Biochemist: The target is L-dopachrome isomerase from Parthenolecanium corni, possibly just one domain of it: MPRFQLQTNVSESKITPEFLKSTVQVVADMLGRSKEQVSVHVQGDQKICIGDTDGLSGIATLKSFGPHSDKDNKKYSIAICGHLNKTLGIPPNRVKIHFMAVTPSEIGTNNTTLHYILGGKD

The starting binder is a nanobody: QVQLVESGGGLVQAGGSLRLSCVVSGSDIAKETFGWYRQAPGKQRELVAAILFEGYLEYVDSVKGRFTISKDNAKKTVYLQMNSLKPEDTADYFCNLIRLGLDIGRVWGQGTQVTVSS

Numbering runs sequentially along each chain, not by an antibody scheme. Where do they meet?

Structural biologist: Every structure and binding outcome here is predicted rather than measured. In the binder's CDR1, the A30 backbone hydrogen-bonds to target R33. CDR2 gathers L52, F53, E54 and Y56 around target F65, in a loop. CDR3 reaches target M1 and the helical residues L114 and I117, while framework Y37 and L47 meet target L118.

Biochemist: Take I29V, at a CDR1 position with no steady hold on the target. Does it make a better binder?

Structural biologist: No, it is predicted to be about the same. Valine makes no lasting contact either, which probably explains the tolerance, although binder E54 loses a hydrogen bond and L100 leaves target M1. The starting sequence remains the working design.

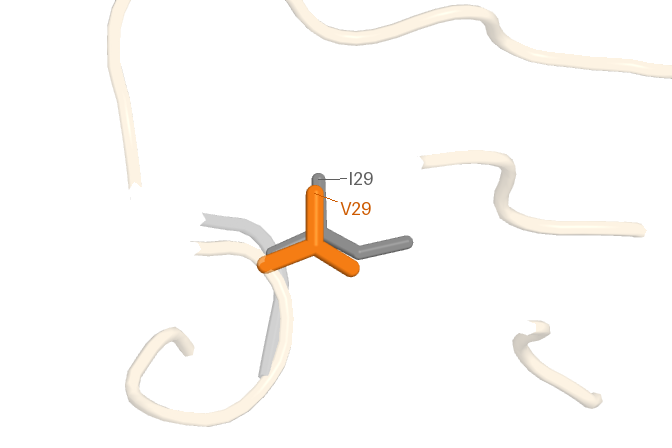
I29V has no target residue near enough to draw; close-ups show old side chains in gray, new ones in orange and target residues in blue. Each close-up shows one of several predicted models, with close polar atoms joined by dashes; the text goes by what most predictions agree on, which may be fewer bonds.

Biochemist: In CDR3, R106 hydrogen-bonds to the backbone of target I117. What is the expected effect of R106H?

Structural biologist: It is expected to diminish binding in this background, so arginine stays. The mutant cannot be placed reliably on the target, leaving no contacts to explain why.

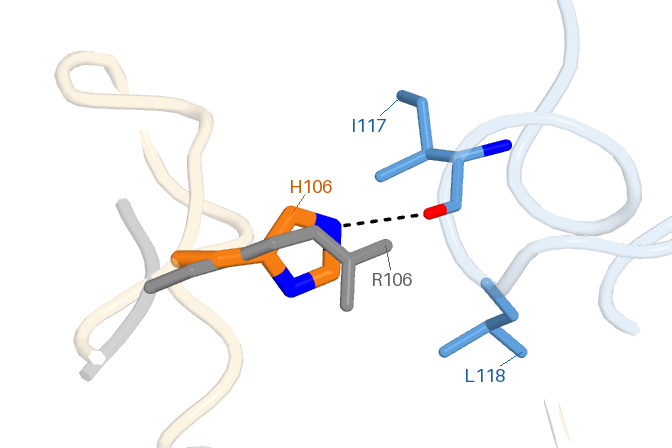
R106H beside target I117 and L118.

Biochemist: G55 in CDR2 grazes target R33, and I98 in CDR3 grazes target L118. Does G55I+I98V hurt binding?

Structural biologist: Yes, it is predicted to hurt, and the pair is dropped. No trustworthy arrangement of the complex emerges, and this mutant cannot tell us which mutation is responsible.

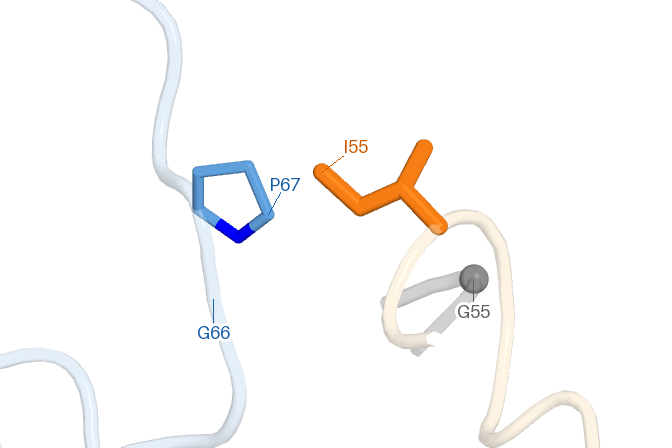
G55I with target G66 and P67.

Biochemist: Should F53T+G55D go into affinity maturation? In CDR2, F53 rests against target R33, Q37 and F65, while G55 just reaches R33.

Structural biologist: Yes, it seems to boost predicted binding, and becomes the working design. T53 keeps target R33 and F65, while D55 sits near target D72, a potentially repulsive pairing. Binder K31 gains contacts with target R33 and Q37, and binder T33 hydrogen-bonds to R33, though binder E54 leaves F65. Removing the bulky ring may let CDR1 settle closer, but neither mutation is tested alone.

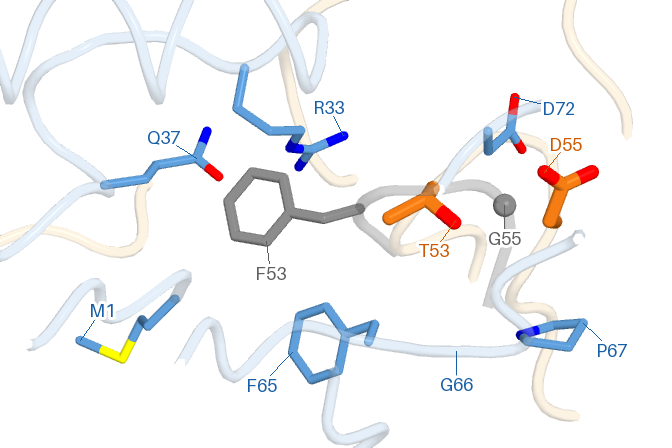
F53T+G55D among target R33, Q37, F65, P67 and D72.

Biochemist: In CDR1, A30 now brushes target G32 and R33. K31 lies against target R33 and S34, its backbone hydrogen-bonded to Q37. Does A30Q+K31W bind more tightly than the working design?

Structural biologist: No, less tightly in the prediction, so it is set aside. Q30 finds no stable partner, while W31 keeps lysine's contacts and adds target G32. The contacts offer no clear reason for the loss.

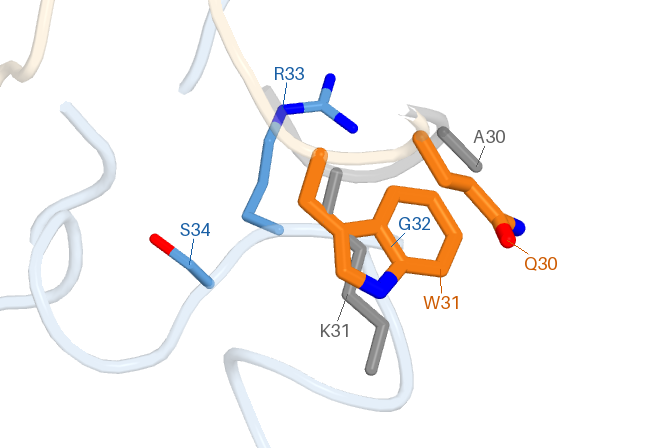
A30Q+K31W beside target G32, R33 and S34.

Biochemist: T33 in CDR1 hydrogen-bonds to target R33. So does the backbone of L52 in CDR2, a residue that also contacts target F65 and L118. Does T33V+L52I improve the binder?

Structural biologist: No, computed binding is essentially unchanged, and the working design stands. I52 preserves leucine's contacts, while V33 only skims target R33 and L118. Valine has no hydroxyl, so threonine's hydrogen bond may be dispensable.

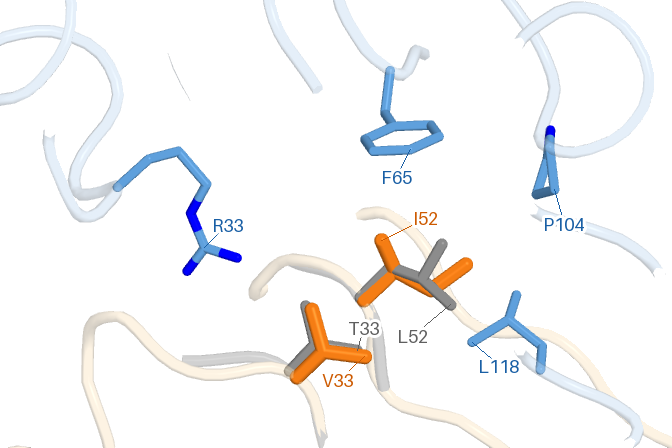
T33V+L52I with target R33, F65, P104 and L118.

Biochemist: G101 in CDR3 lightly touches target M1 and E36. Briefly, what should G101M do?

Structural biologist: It is expected to weaken binding, so glycine stays. M101 settles against target M1, but binder L100 loses that same partner and binder I104 loses target I117. The added side chain may disturb the loop's existing fit.

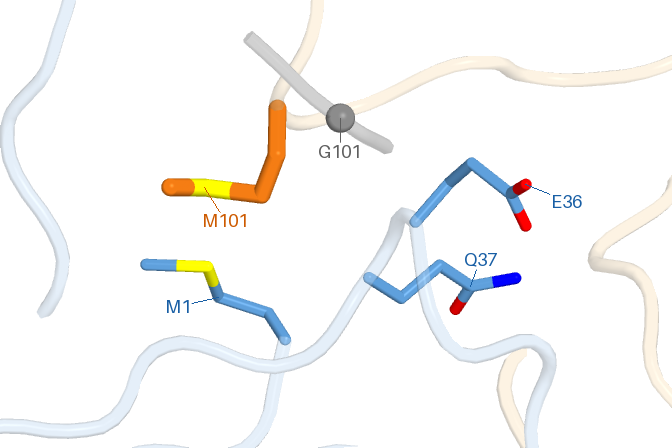
G101M near target M1, E36 and Q37.

Biochemist: Does T33S hurt, at the binder threonine that hydrogen-bonds to target R33?

Structural biologist: Yes, predicted binding falls sharply, and it is rejected. Serine keeps the bond, and CDR1 even gains others to target S34 and Q37, so the contacts don't account for it. Since valine is tolerated alongside L52I, I infer that threonine's branched shape matters more than its hydroxyl.

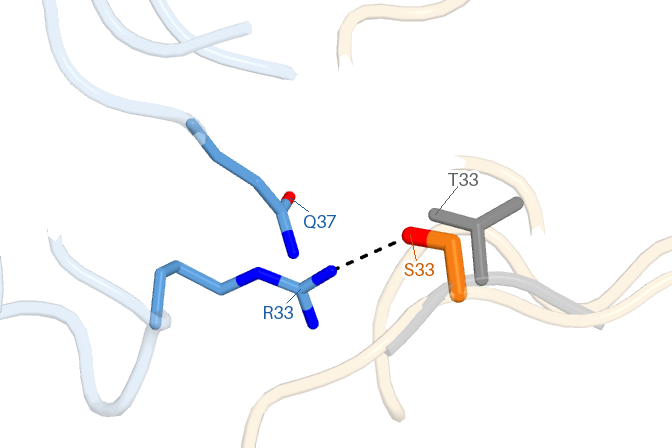
T33S with target R33 and Q37.

Biochemist: Binder D55 sits near the like charge of target D72, and G101 skims target M1 and E36. Should D55V+G101M go forward?

Structural biologist: No, it seems to undermine modelled binding. V55 only brushes target G66 and P67. M101 again meets target M1, and binder I104 again loses I117. Removing the charge does not rescue G101M, which is unfavorable alone, but valine's own effect is unclear.

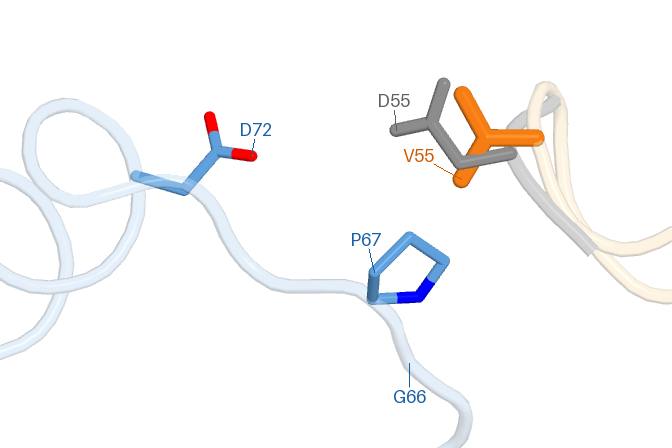
D55V near target G66, P67 and D72.

Biochemist: Binder K31 contacts target R33 and S34 and bonds to Q37 through its backbone. Does K31F alone bind more tightly?

Structural biologist: No, it is predicted to bind less tightly, so lysine stays. F31 retains those contacts and adds target G32, but binder T33 loses its bond to R33. A flexible, charged side chain may suit this polar loop better than an aromatic ring.

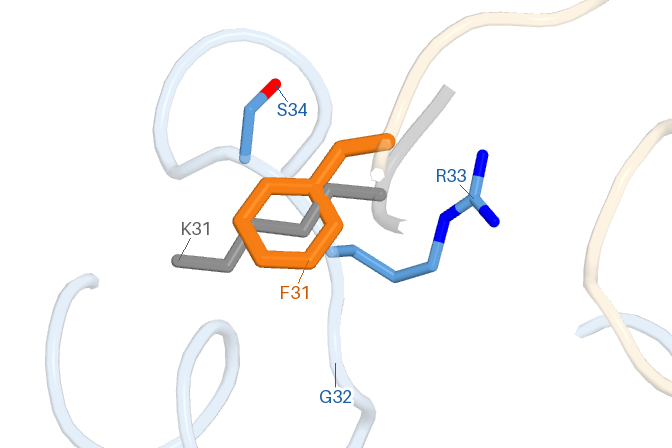
K31F against target G32, R33 and S34.

Biochemist: In CDR3, G105 has no regular partner, and R106 bonds to the target I117 backbone. Does G105P+R106Q make a better binder?

Structural biologist: No, a far worse one by prediction, and it is discarded. Neither new residue holds the target steadily, and binder I104 also loses I117. Proline may restrict the loop, or glutamine may miss the backbone; the two effects cannot be separated.

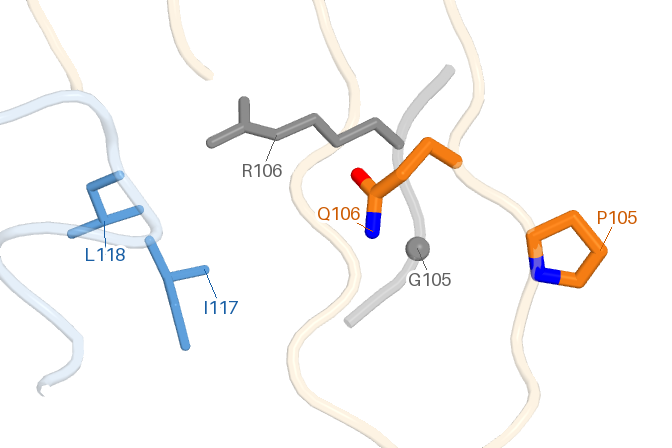
G105P+R106Q beside target I117 and L118.

Biochemist: What is expected of R106H now, with F53T+G55D present and the binder's arginine still bonded to target I117?

Structural biologist: It is expected to enhance binding, and joins the working design. H106 keeps the bond to the I117 backbone. Binder I98 gains packing with target L118, I104 with target N110, and E32 hydrogen-bonds to target Q37. The compact ring may allow a closer fit, but given its earlier result, the benefit apparently depends on the altered CDR2.

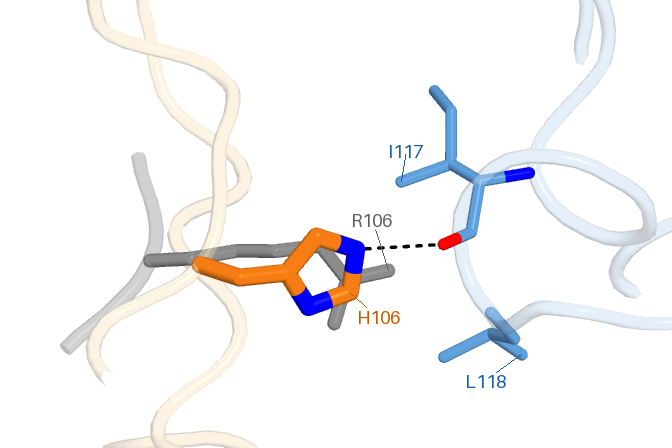
R106H with target I117 and L118.

Biochemist: Binder K31 lies along target G32, R33 and S34, with backbone bonds to R33 and Q37. Y56 in CDR2 covers target F65, G66 and P104. Does K31Y+Y56E hurt?

Structural biologist: Yes, severely in the prediction, so neither is kept. There is no dependable bound structure. Another aromatic at 31 could contribute, as could replacing a ring with a charge beside nonpolar F65 and P104.

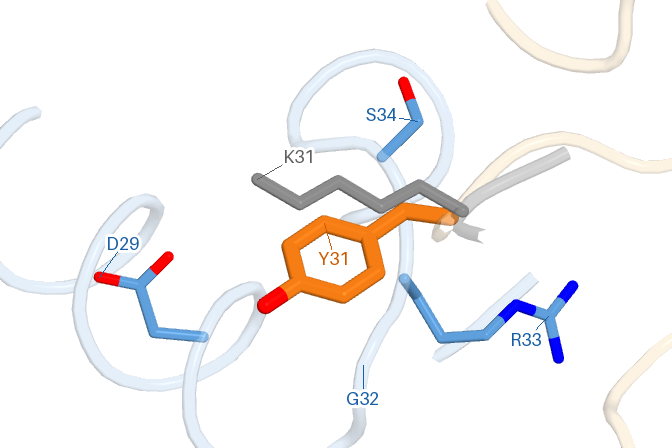
K31Y near target D29, G32, R33 and S34.

Biochemist: A50 in CDR2 just reaches target L118. Does A50K belong in affinity maturation?

Structural biologist: No, it seems to undermine predicted binding badly. K50 presses against L118, but binder Y37 loses its packing there, T53 leaves target R33, and L100 leaves target L114. A long, charged residue probably crowds this hydrophobic patch.

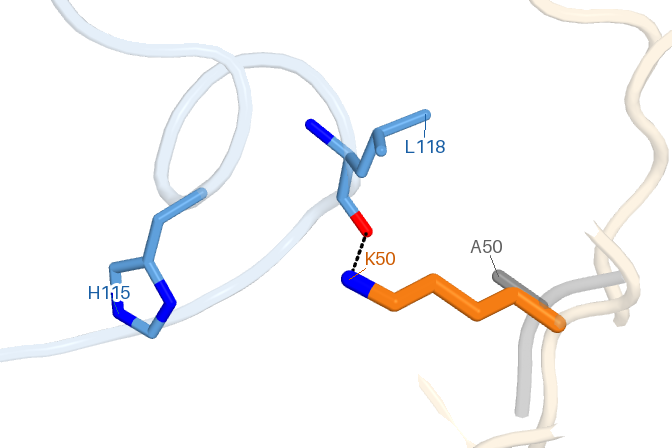
A50K beside target H115 and L118.

Biochemist: E58 in CDR2 makes glancing contact with target P104. Does E58L bind more tightly than the working design?

Structural biologist: Yes, more tightly as modelled, and it is carried forward. L58 only grazes target P104 and L118, but binder L52 now contacts P104. Trading a carboxylate for a hydrocarbon plausibly suits these nonpolar neighbors.

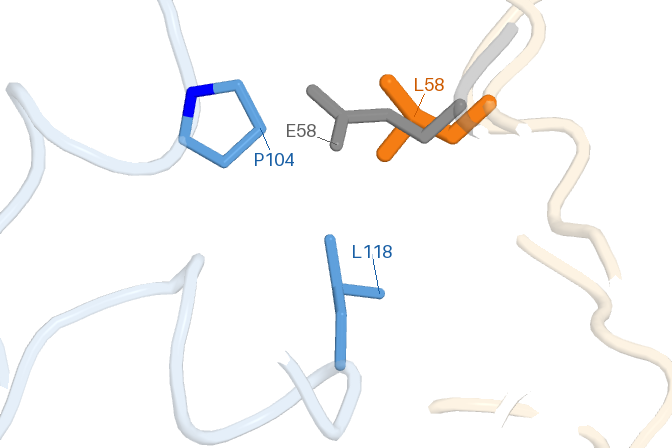
E58L with target P104 and L118.

Biochemist: E32 in CDR1 now hydrogen-bonds to target S34 and Q37. Does E32L make the binder better?

Structural biologist: No, it is predicted to be worse, so glutamate stays. L32 has no lasting contact, binder K31 loses its bond to Q37, and binder L52 leaves P104. Leucine's side chain cannot accept hydrogen bonds, which likely loosens CDR1.

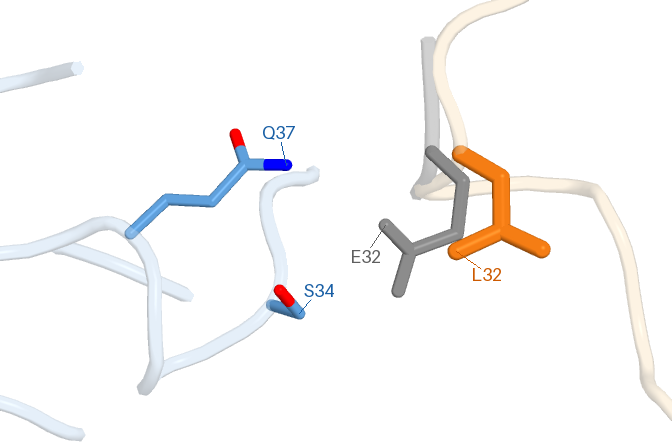
E32L near target S34 and Q37.

Biochemist: Binder T33 bonds to target R33, and Y56 rests on target F65, G66 and P104. What effect is expected from T33L+Y56S?

Structural biologist: Diminished binding is expected, and the pair is left out. L33 reaches target F65 and S56 hydrogen-bonds to the G66 backbone, but tyrosine's packing is gone. Binder T53 also loses target R33, and framework K71 comes near that like charge. Losing the ring or enlarging position 33 could each be costly.

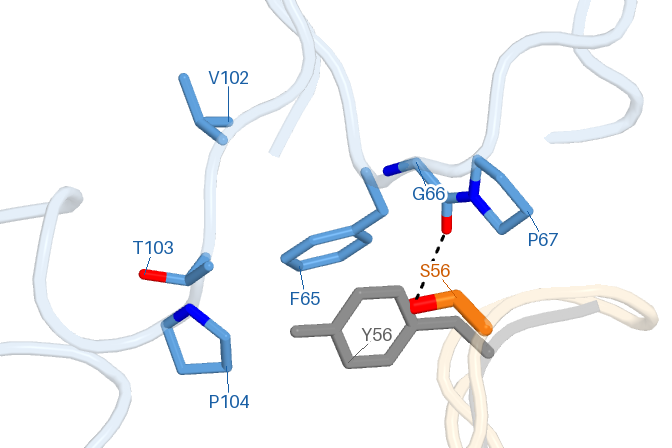
Y56S among target F65, G66, P67 and P104.

Biochemist: Binder T33 still bonds to target R33, and I98 leans on target L118. Does T33V+I98V hurt binding?

Structural biologist: No, it is predicted to help, and becomes the working design. V33 gives up the hydrogen bond and skims target Q37 and L118, while V98 retains L118. The binder's A30 backbone regains its bond to R33, although K71 approaches that arginine. Small, branched residues may fit well here, but neither mutation can take the credit alone.

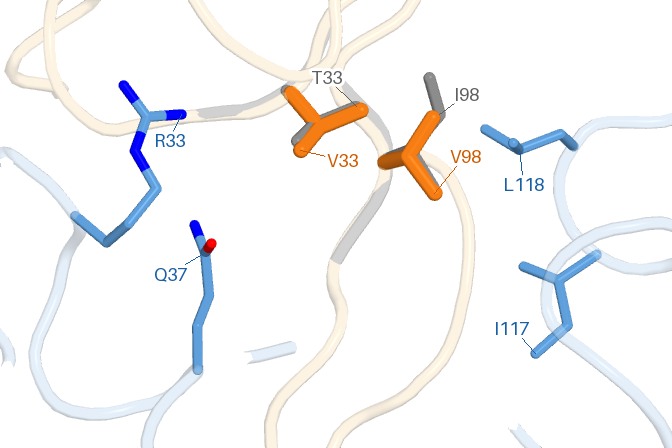
T33V+I98V with target R33, Q37, I117 and L118.

Biochemist: Which design comes out best overall?

Structural biologist: That one, carrying T33V+F53T+G55D+E58L+I98V+R106H. It is predicted to bind far better than the start, with a confidently modelled interface: QVQLVESGGGLVQAGGSLRLSCVVSGSDIAKEVFGWYRQAPGKQRELVAAILTEDYLLYVDSVKGRFTISKDNAKKTVYLQMNSLKPEDTADYFCNLVRLGLDIGHVWGQGTQVTVSS

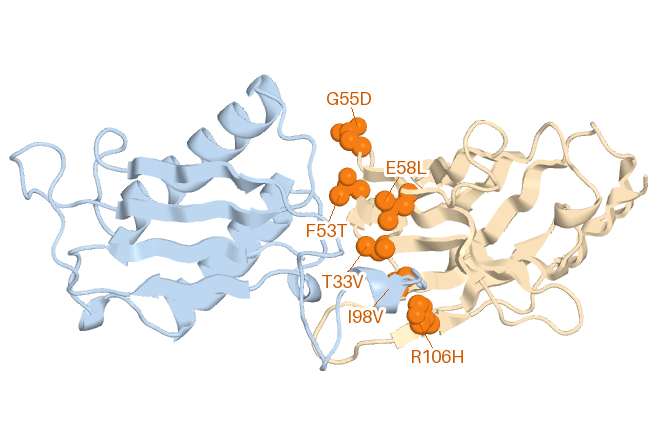
The whole final complex, with the target pale blue, the binder pale orange and side chains that differ from the start as orange spheres.

Biochemist: So what does this target want from a binder?

Structural biologist: The predictions favor nonpolar cover over two neighboring patches. Binder L52 and aromatic Y56 cover target F65 and P104, with leucine preferred to glutamate nearby at 58. Binder Y37, V98, L100 and I104 gather around target L114, I117 and L118. Binder 106 hydrogen-bonds to the I117 backbone, with histidine favored once F53T+G55D is present. That pair is favored as a unit, despite the like charges it brings together.

Along target G32 to Q37, the predictions favor polar partners: lysine at binder 31, glutamate at 32, and backbone hydrogen bonds from 30, 31 and 52. Binder 33 appears to want a small, beta-branched residue, threonine or valine.

On the binder, they argue against aromatics at 31, leucine at 32, serine at 33, lysine at 50 and methionine at 101. Replacing Y56 or putting proline at 105 also looks risky, though that evidence comes only from paired mutations.